Client: A tryptophan sits among leucines and isoleucines in the largely helical site on my target, a DUF4125 domain-containing protein from Eubacteriales.

Target sequence: MNLEDATKEELIWWIKEHAVELKYELKHFESDIMFRRYRQFNDKAHIAGERYSKALAEYSALLSPYMGLPISSIPRDVCKKGANLEQIMLQASKEQRRYWKAADKCLRKYDQM

Starting minibinder, 64 residues: SPMTPKQKKIVKKLWAKIEKAQKKYNRASAAIESGGGTEPDIALQEAADVINEAYDEIARVLTQ

Consultant: The structures and binding changes discussed here are computed predictions, not laboratory observations. Each step is compared with the parent, meaning the best design so far.

Client: The binder's Y55, in helix 2, rests against target W14, I15, H18 and A19. What does Y55H do?

Consultant: The variant is expected to be a much weaker binder. It has no reliably predicted pose, but histidine is smaller and more polar, so it probably covers this mostly nonpolar patch poorly.

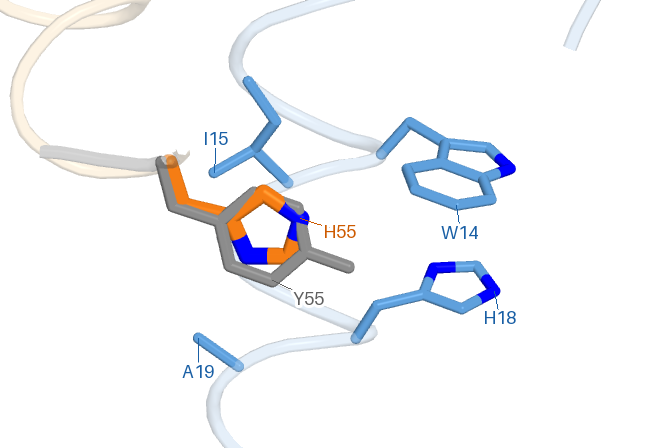
Y55H overlaid on the parent near target W14, I15, H18 and A19, with the old side chain gray, the new one orange and target residues blue. The close-ups each come from a single predicted structure, whose polar contacts are dashed; some don't hold up in repeat predictions, and the text doesn't count them.

Client: Binder E33 touches target F29, and binder I51 touches target L22. What about E33F+I51V?

Consultant: A weaker binder is expected, and its placement is uncertain. Valine may fall short of the target's L22, though either replacement could be responsible.

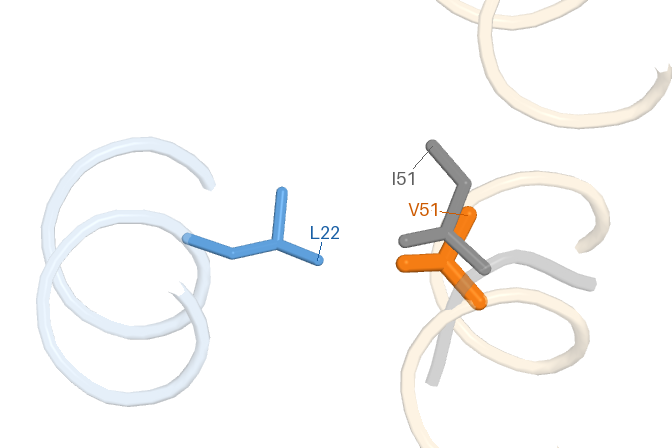
I51V beside target L22.

Client: S29, in the binder's helix 1, also meets target F29. How does S29A fare?

Consultant: It is expected to be a stronger binder and becomes the parent. Alanine keeps that contact. It likely helps by favoring the helix and removing a hydroxyl from beside a nonpolar ring.

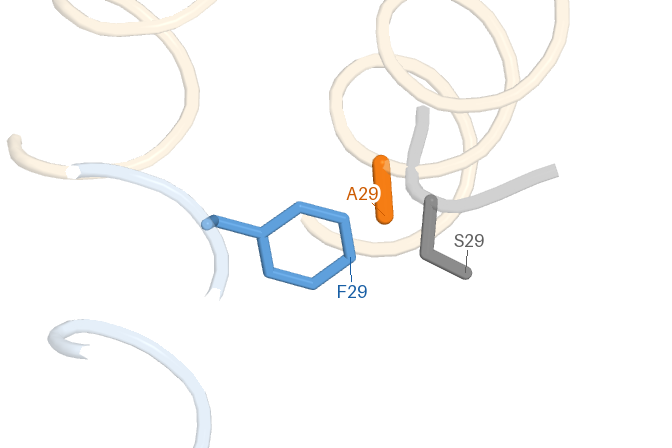
S29A beside target F29.

Client: And Y55T, where the tyrosine covers target W14, I15, H18 and A19?

Consultant: Expect a far weaker binder, with no dependable pose. Short, branched threonine presumably cannot span the surface that the ring covers.

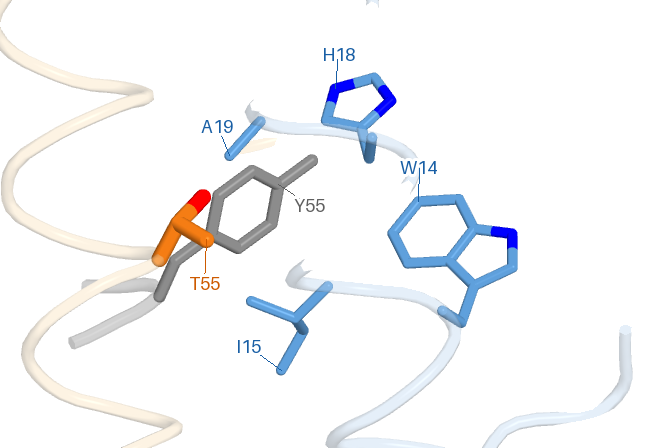
Y55T with target W14, I15, H18 and A19.

Client: Binder P2 only grazes target K8, while binder A29 lies against target F29. What comes of P2D+A29W?

Consultant: This pair is expected to make a weaker binder. D2 touches target T7 and K8, hydrogen-bonding to the latter's backbone, and W29 still meets target F29. New polar contacts form with target A6, K8 and R36, but binder S1 loses its hydrogen bonds to target K8 and E9. That trade, or tryptophan's bulk, may be the cost.

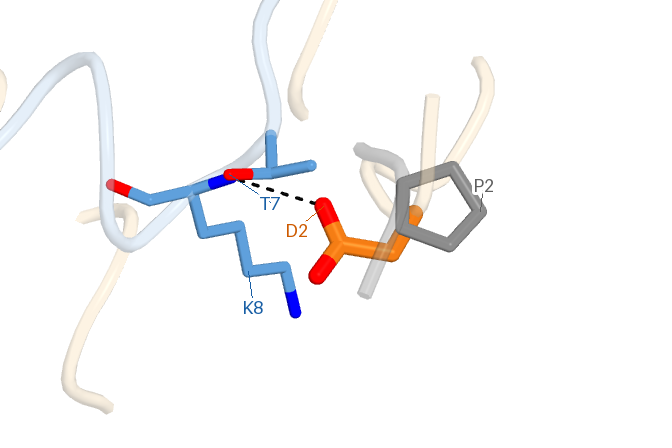
P2D beside target T7 and K8.

Client: Binder L62 nestles among target K8, L11 and I12. What happens with L62R?

Consultant: A much weaker binder is expected. No clear arrangement emerges, but arginine would plausibly put a positive charge against nonpolar side chains and near a lysine.

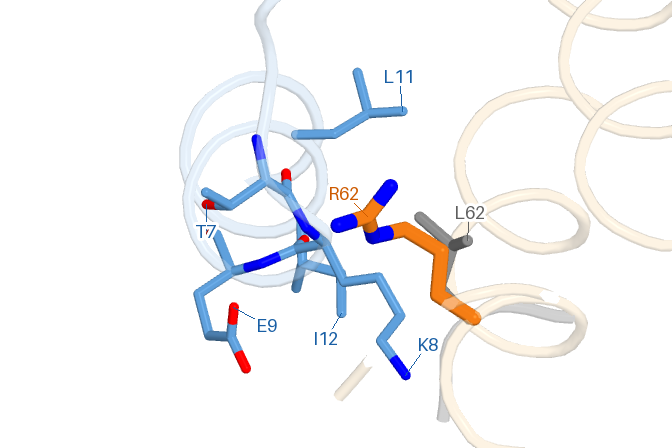
L62R overlaid on the parent near target K8, L11 and I12.

Client: K12F+L62W changes that same leucine, plus a lysine that forms a salt bridge with target E4. What is the prediction?

Consultant: It is expected to be a far weaker binder, without a trustworthy pose. Tryptophan may crowd the leucine's niche, and phenylalanine cannot form the salt bridge. This step doesn't separate those effects.

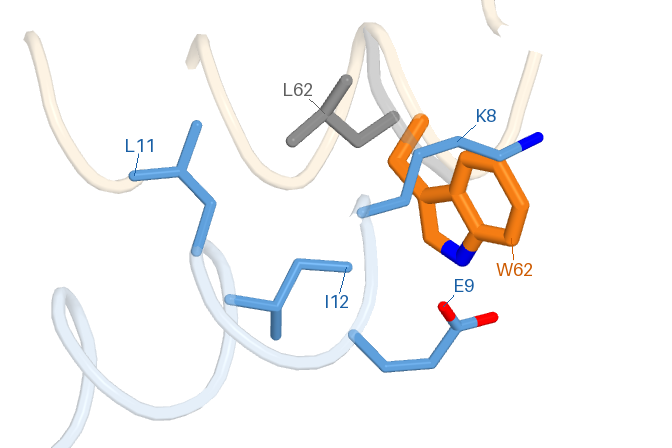
L62W overlaid on the parent near target K8, E9, L11 and I12.

Client: Binder I32 contacts target F29 and I33, and its backbone hydrogen-bonds to target R36. How about I32M?

Consultant: Although methionine is also nonpolar, the expectation is a much weaker binder. Its contacts are uncertain; perhaps compact, branched isoleucine fits here better than a long, flexible chain.

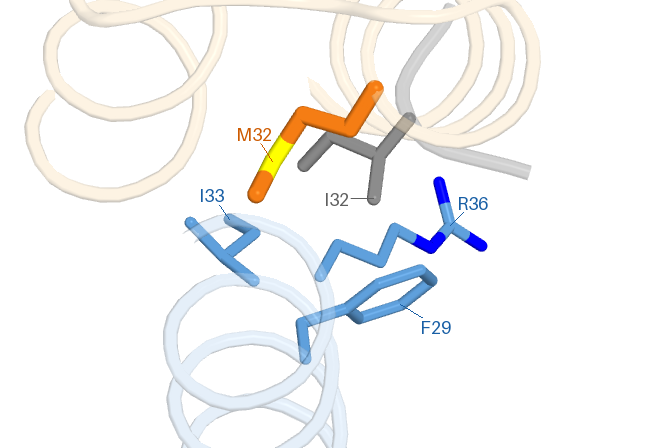
I32M overlaid on the parent near target F29, I33 and R36.

Client: What of Y55F+L62H, changing the tyrosine by target W14 and H18 and the leucine by target L11 and I12?

Consultant: That is expected to be a far weaker binder, and it cannot be placed with confidence. Histidine may suit the leucine's nonpolar neighbors poorly, so we can't conclude that the tyrosine's hydroxyl matters.

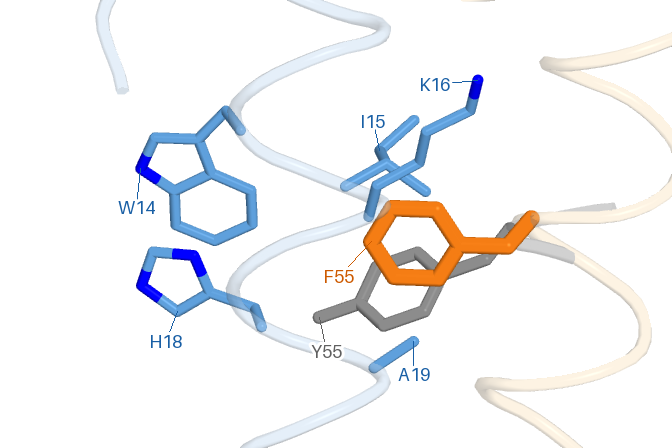
Y55F overlaid on the parent near target W14, I15, H18 and A19.

Client: Binder E33 leans on target F29, and binder A48 on target L22 and L26. What does E33D+A48T give?

Consultant: A much weaker binder is expected, with no settled pose. Threonine may be too bulky for alanine's space, and both new residues favor helices less, but neither can be singled out.

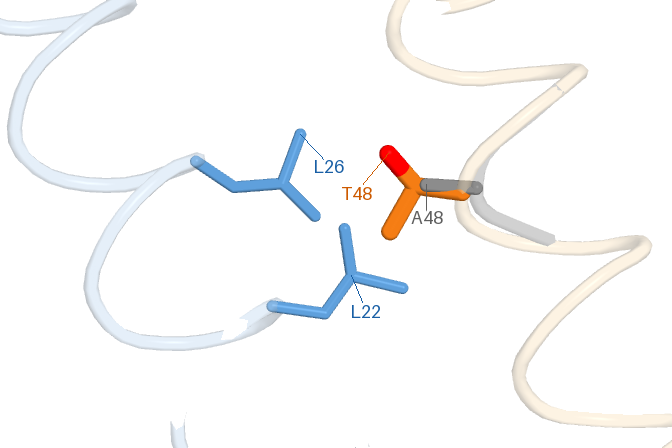
A48T overlaid on the parent near target L22 and L26.

Client: V11, in the binder's helix 1, touches target L3. And V11P?

Consultant: Expect a far weaker binder. The complex is uncertain, but proline lacks the backbone hydrogen-bond donor a helix needs and probably distorts this one.

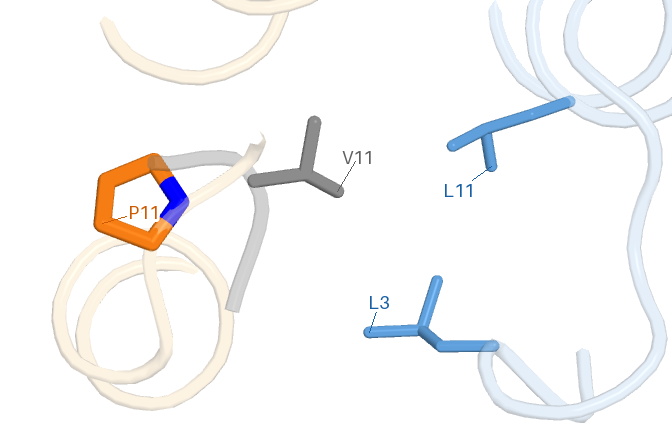
V11P overlaid on the parent near target L3 and L11.

Client: Binder T38 sits against target R37. How does T38D compare?

Consultant: It is expected to be about as strong a binder, so the parent stays. D38 forms a salt bridge with target R37, binder D41 gains one with target R36, and binder K8 bonds to target E4's backbone. Binder I32 loses its backbone hydrogen bond to target R36, which may offset the gains.

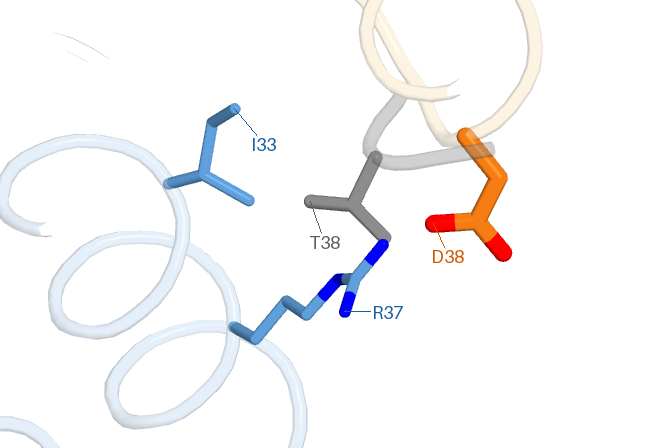
T38D with target I33 and R37.

Client: Binder Q45 only brushes target L26 and E30. What about Q45S?

Consultant: The variant is expected to be a much weaker binder and lacks a reliable pose. Such light contacts don't explain the drop, though serine may make helix 2 less stable.

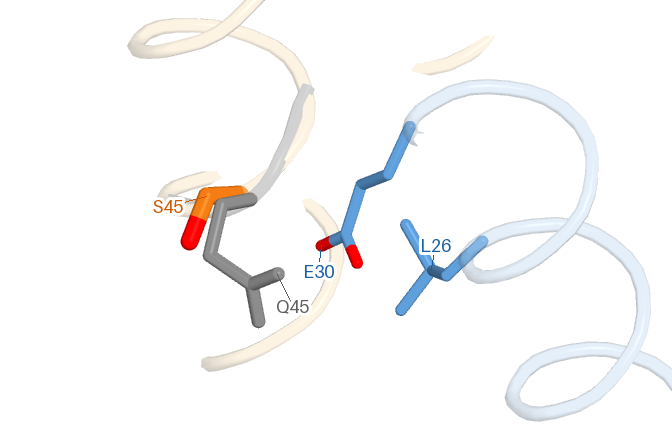
Q45S overlaid on the parent near target L26 and E30.

Client: Binder G37 has no consistent partner, and binder D41 touches target I33. What follows from G37D+D41L?

Consultant: A stronger binder is expected, and both replacements join S29A in the parent. D37 forms a salt bridge with target R37, while L41 lies against target E30 and I33. Hydrogen bonds appear from binder G36's backbone to target R36 and from binder Q45 to target E30, although binder E33 and A48 ease away from target F29 and L26, respectively. Moving the negative charge probably suits the arginine and gives the isoleucine a nonpolar partner, but the credit belongs to the pair.

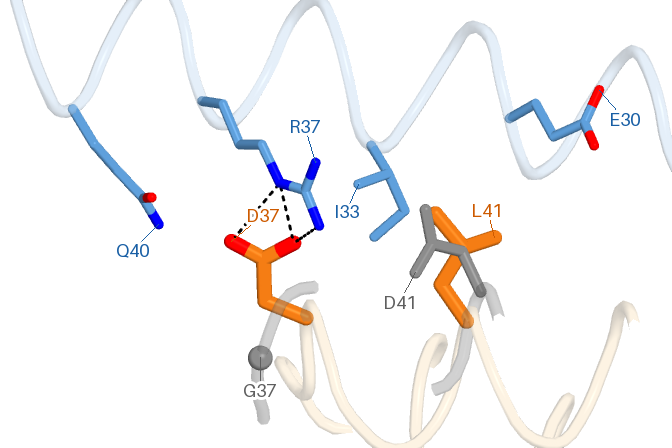
G37D+D41L with target E30, I33, R37 and Q40.

Client: Binder A59 makes no lasting contact with the target. Does A59I matter?

Consultant: Expect an equally strong binder, more or less, so alanine stays. Isoleucine reaches target I15 and K16, but this contact is perhaps too peripheral to help.

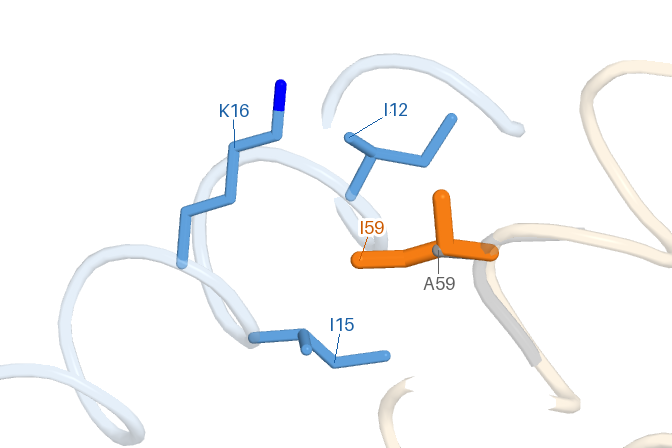
A59I with target I12, I15 and K16.

Client: Binder E33 now just skims target F29. What would E33R do?

Consultant: It is expected to be a comparable binder and isn't carried forward. Arginine rests on target F29 and binder G35's backbone bonds to target R36, while binder L41 loses touch with target E30. The sign of the charge here seems unimportant.

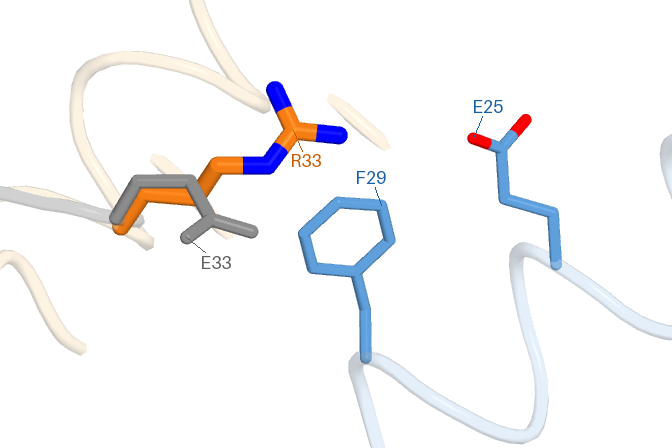
E33R beside target E25 and F29.

Client: Binder Y25 lies against target L22 and E25, hydrogen-bonding to the glutamate. How about Y25L?

Consultant: A far weaker binder is expected, its placement unclear. Leucine offers neither the broad ring nor the hydroxyl, and either loss could matter.

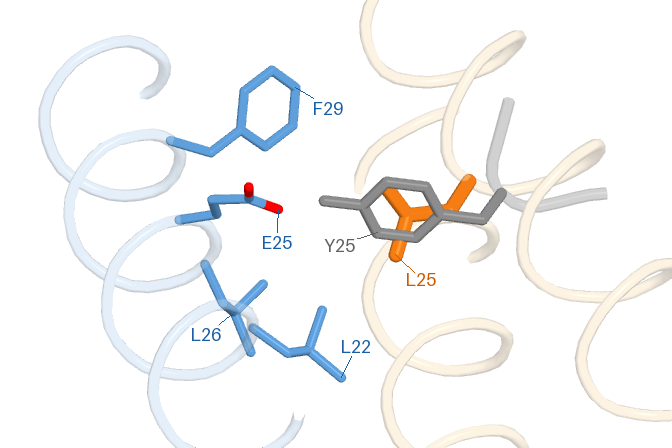
Y25L with target L22, E25, L26 and F29.

Client: And Y55I, at the tyrosine facing target W14, I15, H18 and A19?

Consultant: That is expected to be a much weaker binder, with no convincing pose. Taken with histidine and threonine, it suggests this patch needs a large aromatic side chain, and that being nonpolar is not enough.

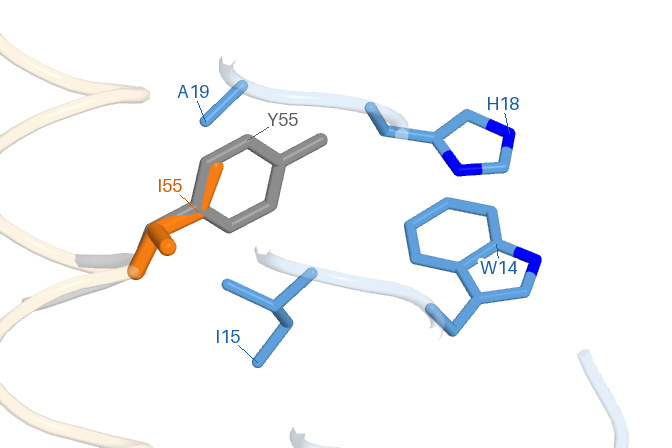
Y55I overlaid on the parent near target W14, I15, H18 and A19.

Client: The binder's K8 forms a salt bridge with target E4. What does K8F change?

Consultant: A binder of similar strength is expected, so lysine stays. Phenylalanine lies against target L3 and E4, and binder K12 also loses its bridge to that glutamate, while binder Y25 packs less against target E25. The new nonpolar contact may compensate, or those bridges may contribute little.

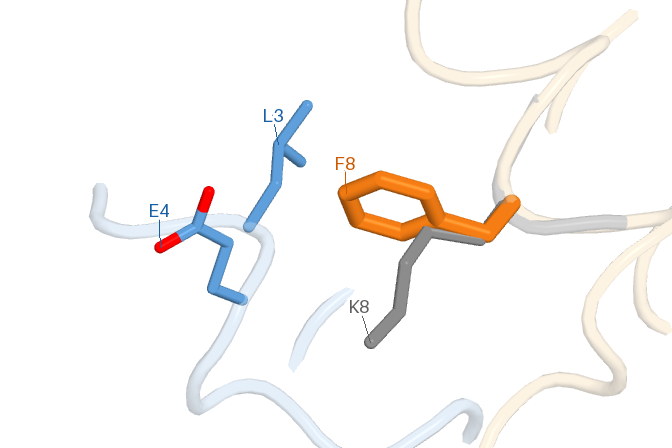
K8F beside target L3 and E4.

Client: Which design comes out best overall?

Consultant: S29A+G37D+D41L, which is expected to be a much stronger binder than the start and has a confidently predicted interface.

Its sequence: SPMTPKQKKIVKKLWAKIEKAQKKYNRAAAAIESGGDTEPLIALQEAADVINEAYDEIARVLTQ

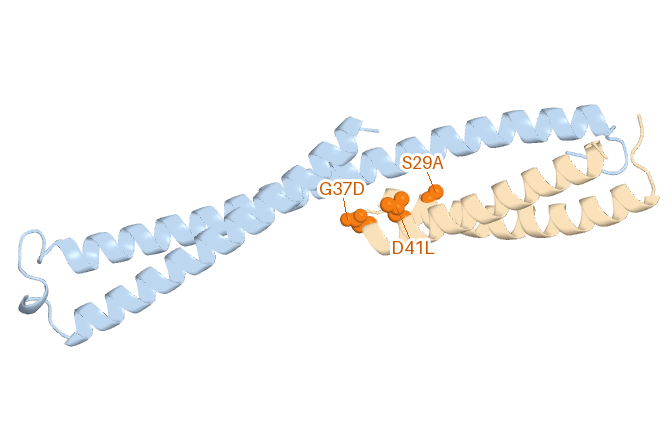
The final complex, with the target pale blue, the binder pale orange and the side chains of S29A+G37D+D41L as orange spheres.

Client: So what does this target want from a binder?

Consultant: The predictions favor two helices presenting a closely fitted nonpolar face. On the binder, that means tyrosine at 55 for the patch around target W14, leucine at 62 for target L11 and I12, tyrosine at 25 for target L22 and E25, and isoleucine at 32 for target F29 and I33. Binder W15, L44 and I58 also line that face, though no step varies them.

They also favor small, nonpolar alanine at 29, glutamine at 45 near target E30, and aspartate at 37 together with leucine at 41, facing target R37 and I33. Binder positions 8, 33, 38 and 59 each tolerate a replacement, but their extra contacts bring no clear predicted gain. The predictions argue against shrinking either tyrosine, putting arginine at 62 or methionine at 32, shortening the glutamine to serine, and placing proline within helix 1.